# Mutations in a minibinder against shikimate kinase

The target was shikimate kinase from a Poribacteria bacterium.

Target sequence: MLERLLKSNSNIVLVGFMGTGKTSIGKRLSSHLRMRYIDTDNVIERDSQRWISDIFAQDGEEAFRDLETEAVIKVSKLRNHVISTGGGVVLRDNNISILKEYGIVFCLTATPEEIFRRIGHQTHRPLLRTDDPMETIRNMLDSRAPFYAKADFMVDTTDKSFGDVISHIKGIYNNTISS

Starting binder sequence: MSKIYKELSKTLIEYAKEALEAKKKSPEEFKEARKDLNMFHKLVGGYGLYSKMTEEDLQEYKDIIKEIN

Structure prediction before any mutation:
């Protein structure tokens, strides 16, 4: 149960692994709740006019994480937004603390099998090219689990429709801002 | 878990090489190959892959990206 006071214009923050539906669920959720939608990776790329992969290669990971935190600070000041986050946002506790000030953080989860299936249908060729893509996904999820545990709520998307997931998040959000 | 990191490093370099080759073919192919590279980057989430790459692999990747510009 959240003990901090949250207002009716609080943000909804989505964290989670690729293939859990952050973008598609986030956009539909914002439409249903009459909120605006923003993605921290898009903010980074728009503000820098650079691809994230170029920032990593040219400036290094730590420089990128600093830009990521700047984007988090910027979006955290918004109200009535659904905020989708890049995969590394959870790696810094400060980012999560900042986002929680005016938002409720939901981690979207799915089984490794469901994630594998969903990412396999996003391109003409398999995105993962490792010998055992399932084991690769499990390893990445295991390494992320302690960071995802810092979300306010976990929402399992496995075998659920977008409508079911949206209704679940909406119910939690409305109950939380009423408390 | 050096095997998974080795495989991810090689995959990253493959995507970069594909983007460089696509740039030589057409703007449309380059744009698509670049999007695939960026999507792979989002998938791995920056879990310190760069810190786990061998110096040789990291330098190879950086050189390719510099050539792409």
């Amino acid at each position: 149960m959240l003990e901090r006071l949250l207002k009716s214009n609080s943000n909804i923050v989505l964290v989670g692994f690729m293939g859990t539906g952050k973008t598609s669920i986030g956009k539909r959720l914002s439409s249903h709740l009459r909120m605006r939608y923003i993605d921290t990776d898009n903010v980074i790329e728009r503000d820098s006019q650079r691809w994230i992969s170029d920032i990593f290669a040219q400036d290094g990971e730590e420089a990128f994480r600093d830009l990521e935190t700047e984007a988090v600070i910027k979006v955290s000041k918004l109200r009535n937004h659904v905020i989708s986050t890049g995969g590394g946002v959870v790696l810094r506790d400060n980012n999560i603390s900042i986002l929680k000030e005016y938002g409720i953080v939901f981690c979207l989860t799915a089984t490794p099998e469901e994630i594998f299936r969903r990412i396999g249908h996003q391109t003409h060729r398999p995105l993962l090219r490792t010998d055992d893509p399932m084991e690769t996904i499990r390893n990445m999820l295991d390494s992320r689990a302690p960071f995802y545990a810092k979300a306010d709520f976990m929402v399992d998307t496995t075998d659920k429709s977008f409508g079911d997931v949206i209704s679940h998040i909406k119910g939690i959000y409305n109950n939380t801002i009423s408390s | 878990m050096s095997k998974i990191y080795k495989e991810l490093s090689k995959t990253l370099i493959e995507y970069a090489k594909e983007a460089l080759e696509a740039k030589k073919k057409s703007p449309e192919e380059f744009k698509e190959a670049r999007k695939d590279l960026n999507m792979f980057h989002k998938l791995v989430g920056g879990y310190g892959l760069y810190s786990k790459m061998t110096e040789e692999d990291l330098q190879e990747y950086k050189d390719i990206i510099k050539e792409i510009n």

All structures and effects on binding were computed rather than measured, and may be mistaken.

Mutant 1. Phenylalanine in place of the binder's Tyr50, with asparagine in place of Ile65, was predicted to be helpful. Loop residue 50 lay against target Phe56 with or without its hydroxyl. On helix 3, the new amide hydrogen-bonded to target Asp54 and Gln58 while still touching Ala57. Either mutation could have been responsible, and both entered the baseline, the best design so far.

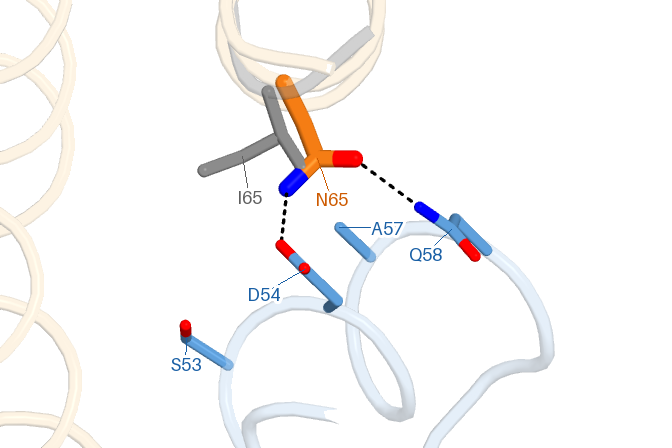
Asparagine in place of Ile65 near target Asp54, Ala57 and Gln58, with the old side chain gray, the new one orange and target residues blue. Dashes in these pictures mark polar contacts in a single prediction; some don't hold up in repeat predictions, and the text doesn't count them.

Mutant 2. Aspartate in place of Glu14, leucine in place of Lys31 and isoleucine in place of Asn65 were together computed to be favorable. On helix 2, Leu31 settled against target Trp51, which lysine had only grazed. That hydrophobic contact may have outweighed the loss of residue 14's salt bridge to target Arg129 and residue 65's hydrogen bonds. All three were carried forward.

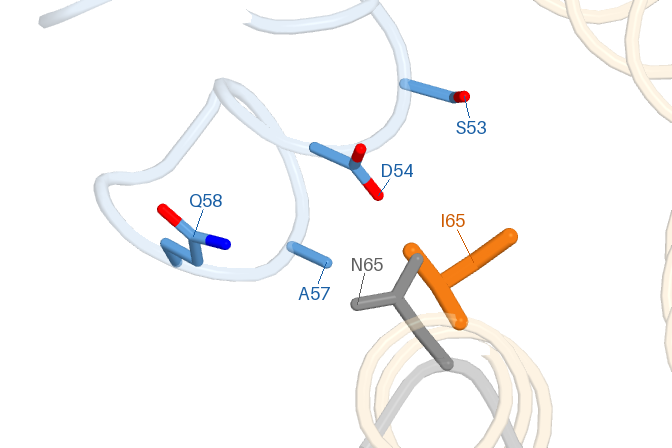
Isoleucine in place of Asn65, beside target Asp54, Ala57 and Gln58.

Mutant 3. With histidine in place of Glu7, tryptophan in place of Tyr15 and phenylalanine in place of Ile65, predicted binding was weaker. On helix 1, residues 7 and 15 lost hydrogen bonds to the backbone of target Asp131 and Pro126, respectively. The larger rings at 15 and 65 touched more of the target, apparently without compensating. The baseline stood.

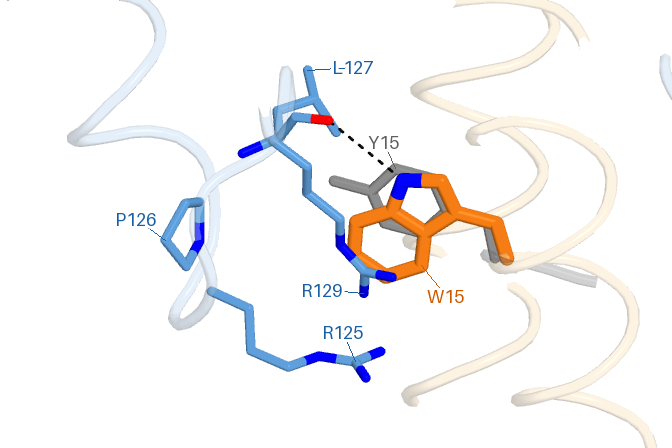
Tryptophan in place of Tyr15, beside target Arg125, Pro126, Leu127 and Arg129.

Mutant 4. Alanine in place of both Asp36 and Phe40 was predicted to be very harmful, and was discarded. These helix 2 residues had held a target loop, Asp36 through a salt bridge to target Arg125 and Phe40 by resting on target Leu127. The alanines met target His124 and Pro126 instead, but methyl groups were probably poor substitutes for a charge and a broad ring.

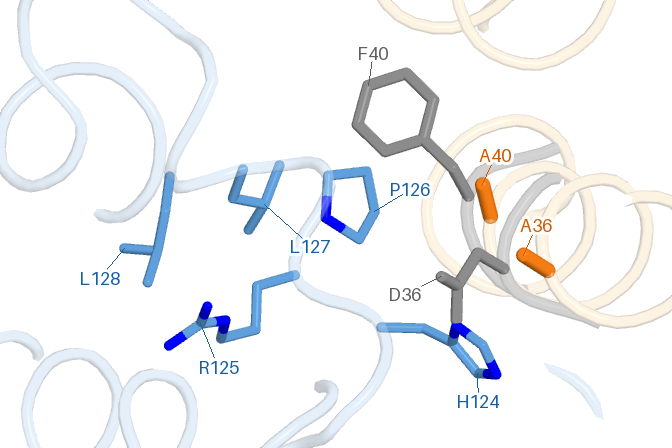
Alanine in place of Asp36 and Phe40, along target His124 to Leu128.

Mutant 5. Aspartate in place of Leu31 and arginine in place of Phe40 were disfavored by the calculation. Residue 31 let go of target Trp51. Arg40 hydrogen-bonded to the target loop's backbone but brought a positive charge close to target Arg125. Lost packing, repulsion or both could explain the result, and neither mutation was kept.

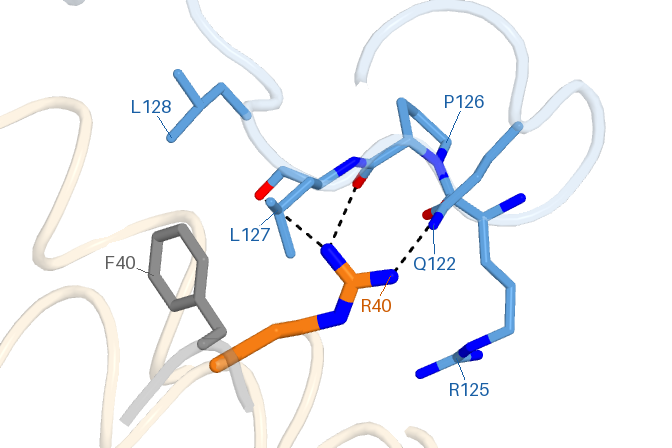
Arginine in place of Phe40, near target Arg125, Pro126 and Leu127.

Mutant 6. Phenylalanine in place of both Tyr15 and Tyr47, with tyrosine in place of Ile65, was computed to be highly unfavorable. Without hydroxyls, residue 15 no longer bonded to the backbone of target Pro126 and Leu127, nor residue 47 to target Asn139. Tyr65 gained hydrogen bonds to target Ser53 and Asp54, but its helix lost packing against target Phe56. The baseline was retained.

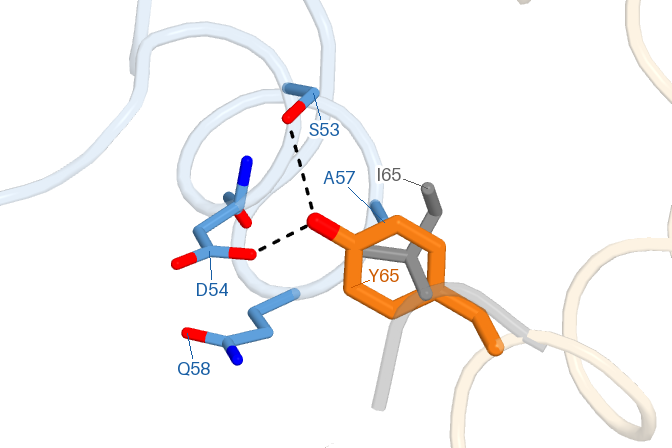
Tyrosine in place of Ile65, beside target Ser53, Asp54 and Ala57.

Mutant 7. Leucine in place of Asn38 and isoleucine in place of Phe50 made predicted binding much weaker, and were dropped. From helix 2, Asn38 had hydrogen-bonded to target Glu45 and Ser53 and to the backbone of Ile52 and Ser53. Leucine, similar in size but nonpolar, kept only the contact with target Trp51. Ile50 still reached target Phe56, but no longer Glu61.

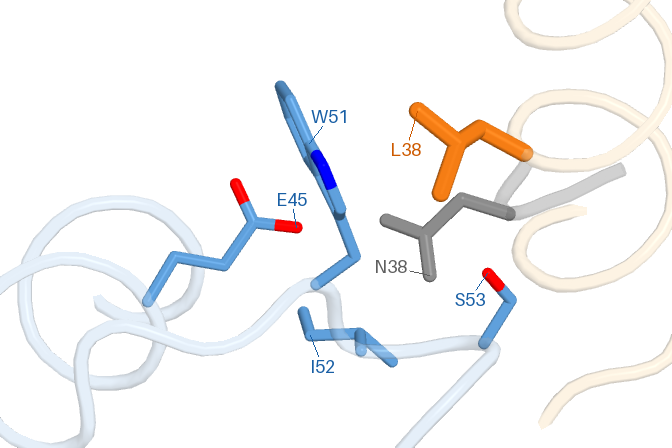
Leucine in place of Asn38, among target Glu45, Trp51, Ile52 and Ser53.

Mutant 8. Histidine in place of Tyr15 and serine in place of Asp36 were predicted to be neutral, leaving the baseline unchanged. His15 preserved the hydrogen bond to the backbone of target Leu127 and added one to Arg129. Ser36 gave up the salt bridge to target Arg125, so that bridge was perhaps dispensable, or else offset by the histidine.

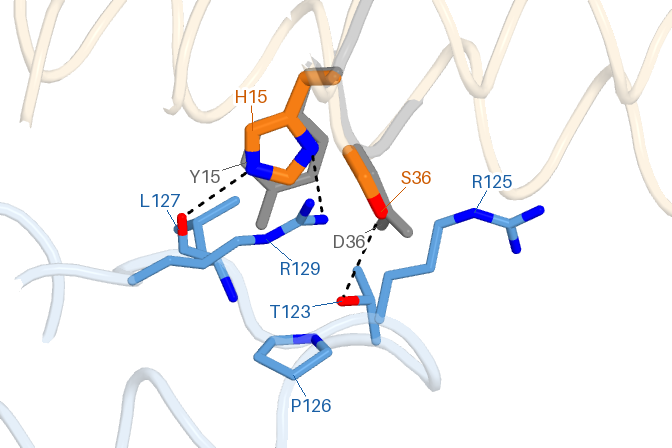
Histidine in place of Tyr15 and serine in place of Asp36, near target Arg125, Leu127 and Arg129.

Mutant 9. Tyrosine in place of Leu43 and phenylalanine in place of Leu58 were predicted to be strongly deleterious. Leu43, on helix 2, had nestled against target Phe17, Met18 and Met140. Tyrosine kept only Met18 of these and reached target Gln122 and Leu127, suggesting a poor fit to the hydrophobic patch. Phe58, on helix 3, scarcely met target Phe56. Neither was adopted.

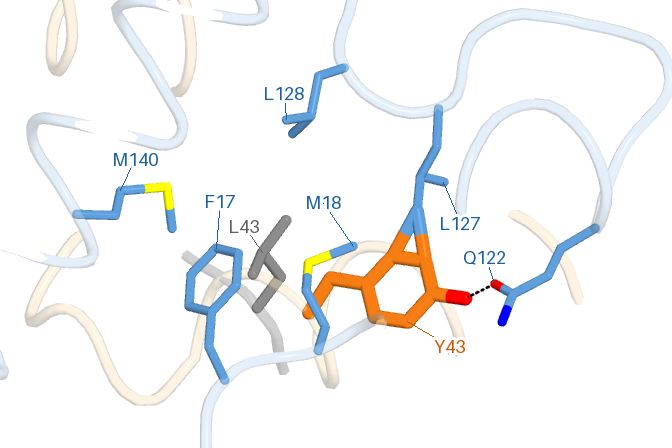
Tyrosine in place of Leu43, near target Phe17, Met18, Gln122 and Met140.

Mutant 10. Phenylalanine in place of Asn38, valine in place of Lys66 and tyrosine in place of Asn69 were heavily disfavored by the calculation and set aside. Phe38 touched target Ile52 but could not reproduce the amide's hydrogen bonds, plausibly the main cost. Val66 lost contact with target Ala57, whereas the terminal Tyr69 still bonded to target Asp54.

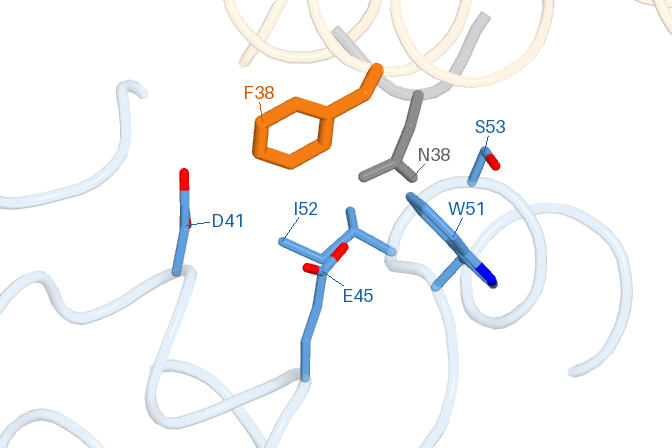
Phenylalanine in place of Asn38, near target Glu45, Trp51, Ile52 and Ser53.

Mutant 11. Lysine in place of Tyr15, aspartate in place of Tyr47 and methionine in place of Ile65 were predicted to be harmful. Lys15 put a like charge beside target Arg129. On helix 2, Asp47 traded a hydrogen bond to target Asn139 for a salt bridge to Arg144, while Met65 lost touch with target Asp54. The baseline held.

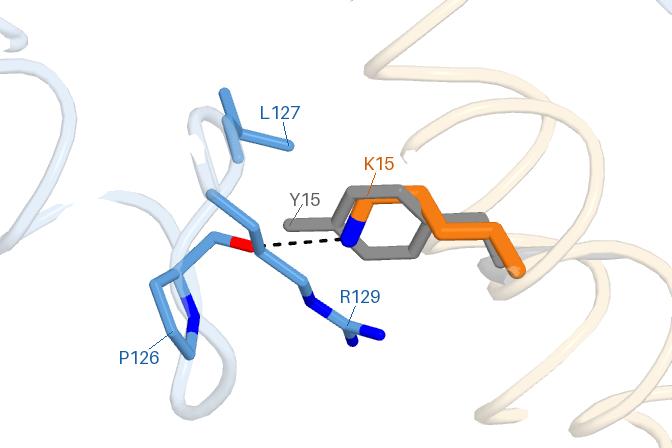
Lysine in place of Tyr15, beside target Pro126, Leu127 and Arg129.

Mutant 12. With glutamine in place of Ile4, aspartate in place of Lys62 and tyrosine in place of Asn69, predicted binding was far weaker. Gln4, on helix 1, kept contact with target Thr136 but not Asn139. Lysine's long chain had lain across target Phe56 and Ala57, which aspartate was probably too short to reach. Tyr69 again bonded to target Asp54. None was kept.

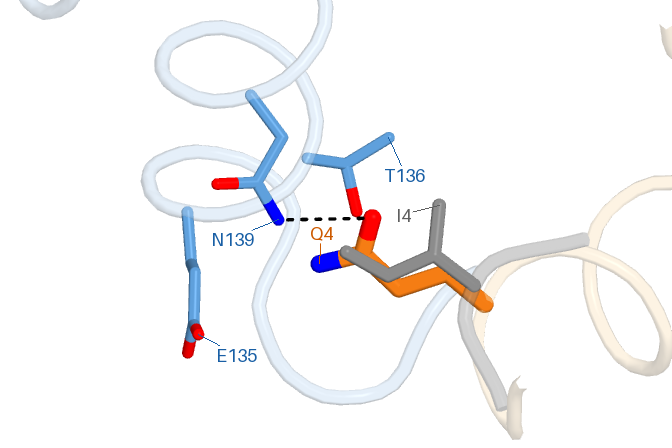
Glutamine in place of Ile4, near target Glu135, Thr136 and Asn139.

Mutant 13. Aspartate in place of both Met39 and Tyr47, with arginine in place of Lys62, was computed to be very unfavorable and went no further. Residue 39 left target Met18 and set a carboxylate against target Leu127, a likely penalty in nonpolar surroundings. Asp47 again paired with target Arg144, but the backbone of binder Gly46 lost its bond to that arginine. Arg62 held target Ala57 but not Phe56.

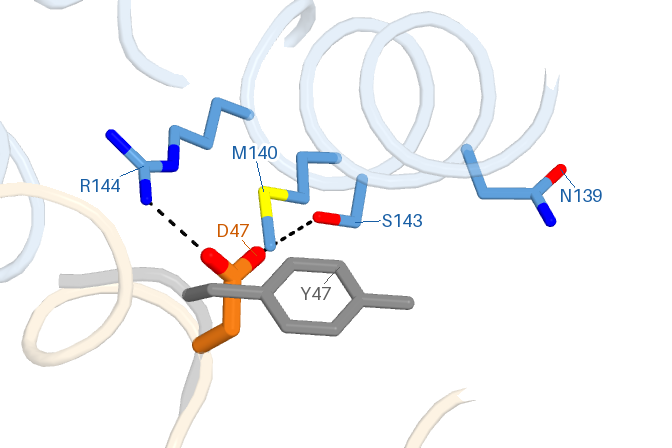
Aspartate in place of Tyr47, near target Asn139, Met140, Ser143 and Arg144.

Mutant 14. Lysine in place of Tyr15, alanine in place of Glu29 and glutamate in place of Lys66 were predicted to be deleterious. The binder shifted on the target, leaving Lys15 only brushing target Gln122 and His124, and Glu66 hardly reaching target Ala57 and Gln58. Residue 29 had no stable contact in either form. The movement obscured individual effects, and the baseline stayed.

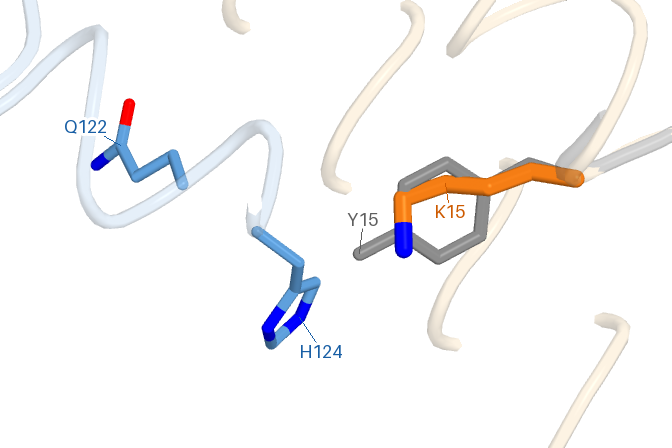
Lysine in place of Tyr15 near target Gln122 and His124, with the old binder overlaid on the new pose.

Mutant 15. Leucine in place of Arg34 and tyrosine in place of Gly45, both on helix 2, were predicted to be severely harmful. Leu34 stayed on target Trp51 but lacked arginine's salt bridge to target Asp54 and hydrogen bond to Ser53. Tyr45 made extensive new contacts, including a hydrogen bond to target Glu68, yet lost glycine's backbone bond to target Arg65. Both were rejected.

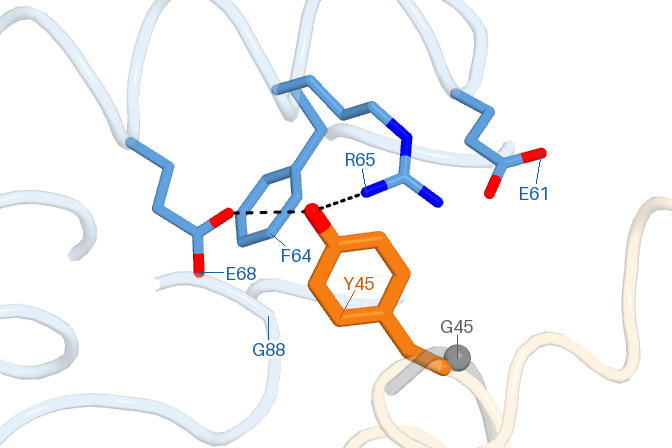
Tyrosine in place of Gly45, among target Glu61, Phe64, Arg65 and Glu68.

Mutant 16. Isoleucine in place of Asn38 and valine in place of Met39 were strongly disfavored by the calculation, so the baseline remained. Ile38 touched target Trp51 and Ser53 without hydrogen bonding, and Val39 still met target Met18. As with leucine and phenylalanine, the missing amide was a likely cause, though adjacent beta-branched residues may also have suited the helix poorly.

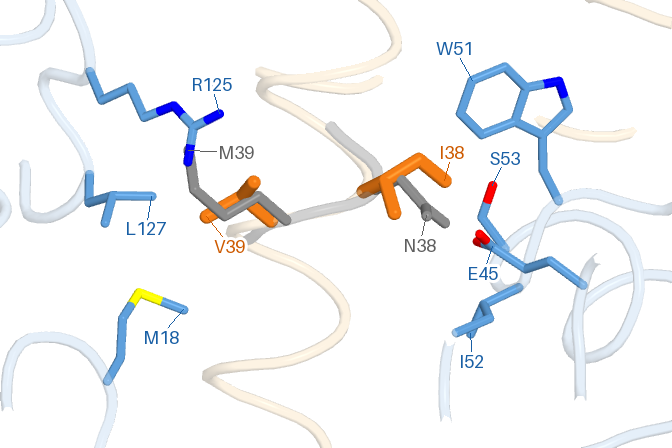
Isoleucine in place of Asn38 and valine in place of Met39, near target Met18, Trp51 and Ser53.

Mutant 17. Aspartate in place of Tyr5 and alanine in place of His41 were predicted to be beneficial, and joined the baseline. Residue 5, on helix 1, had no lasting target contact before or after. Ala41 kept contact with target Ser53 but lost Ile52 and Phe56. Elsewhere, binder Glu18 gained a salt bridge to target Arg125, and binder Met39 reached target Leu127. A smaller residue may have let helix 2 settle differently, but the contacts gave no clear explanation.

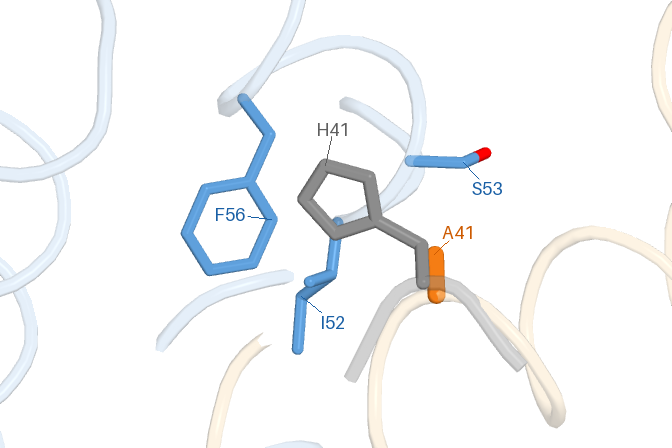
Alanine in place of His41, beside target Ile52, Ser53 and Phe56.

Mutant 17 ranked best overall, with predicted binding far stronger than that of the start, from which it differed by Asp5, Asp14, Leu31, Ala41 and Phe50.

Final binder sequence: MSKIDKELSKTLIDYAKEALEAKKKSPEEFLEARKDLNMFAKLVGGYGLFSKMTEEDLQEYKDIIKEIN

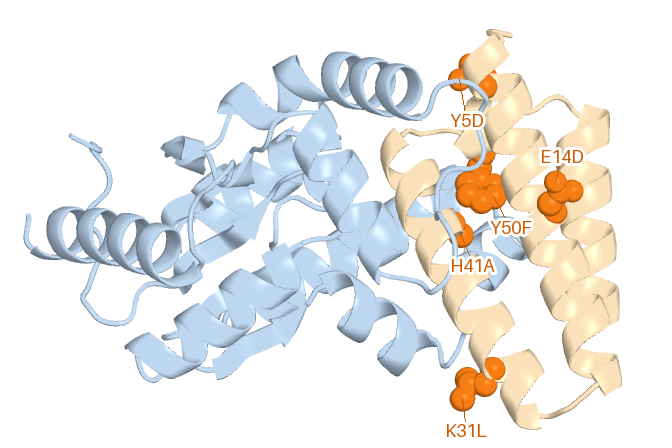
The final complex, with the target pale blue, the binder pale orange and side chains that differ from the start as orange spheres.

The predictions favored an interface centered on the binder's helix 2. Its polar anchors were an amide at 38, bonded to target Glu45, Ile52 and Ser53, and arginine at 34, paired with target Asp54. Hydrophobic side chains suited binder positions 31 (against target Trp51), 39 and 40 (target Leu127), 43 (target Phe17, Met18 and Met140) and 50 (target Phe56). Hydrogen-bonding rings at 15 and 47, small residues at 41 and 45, and Ile4 and Lys62 on the flanking helices completed the preferred binder.

Because mutations always came in groups, each preference remained an inference. The predictions argued most consistently against nonpolar residues at binder position 38. They also disfavored designs with positive charge near target Arg125 or Arg129, aspartate where larger side chains had packed, or tyrosine at binder position 43 or 45, even when new contacts formed.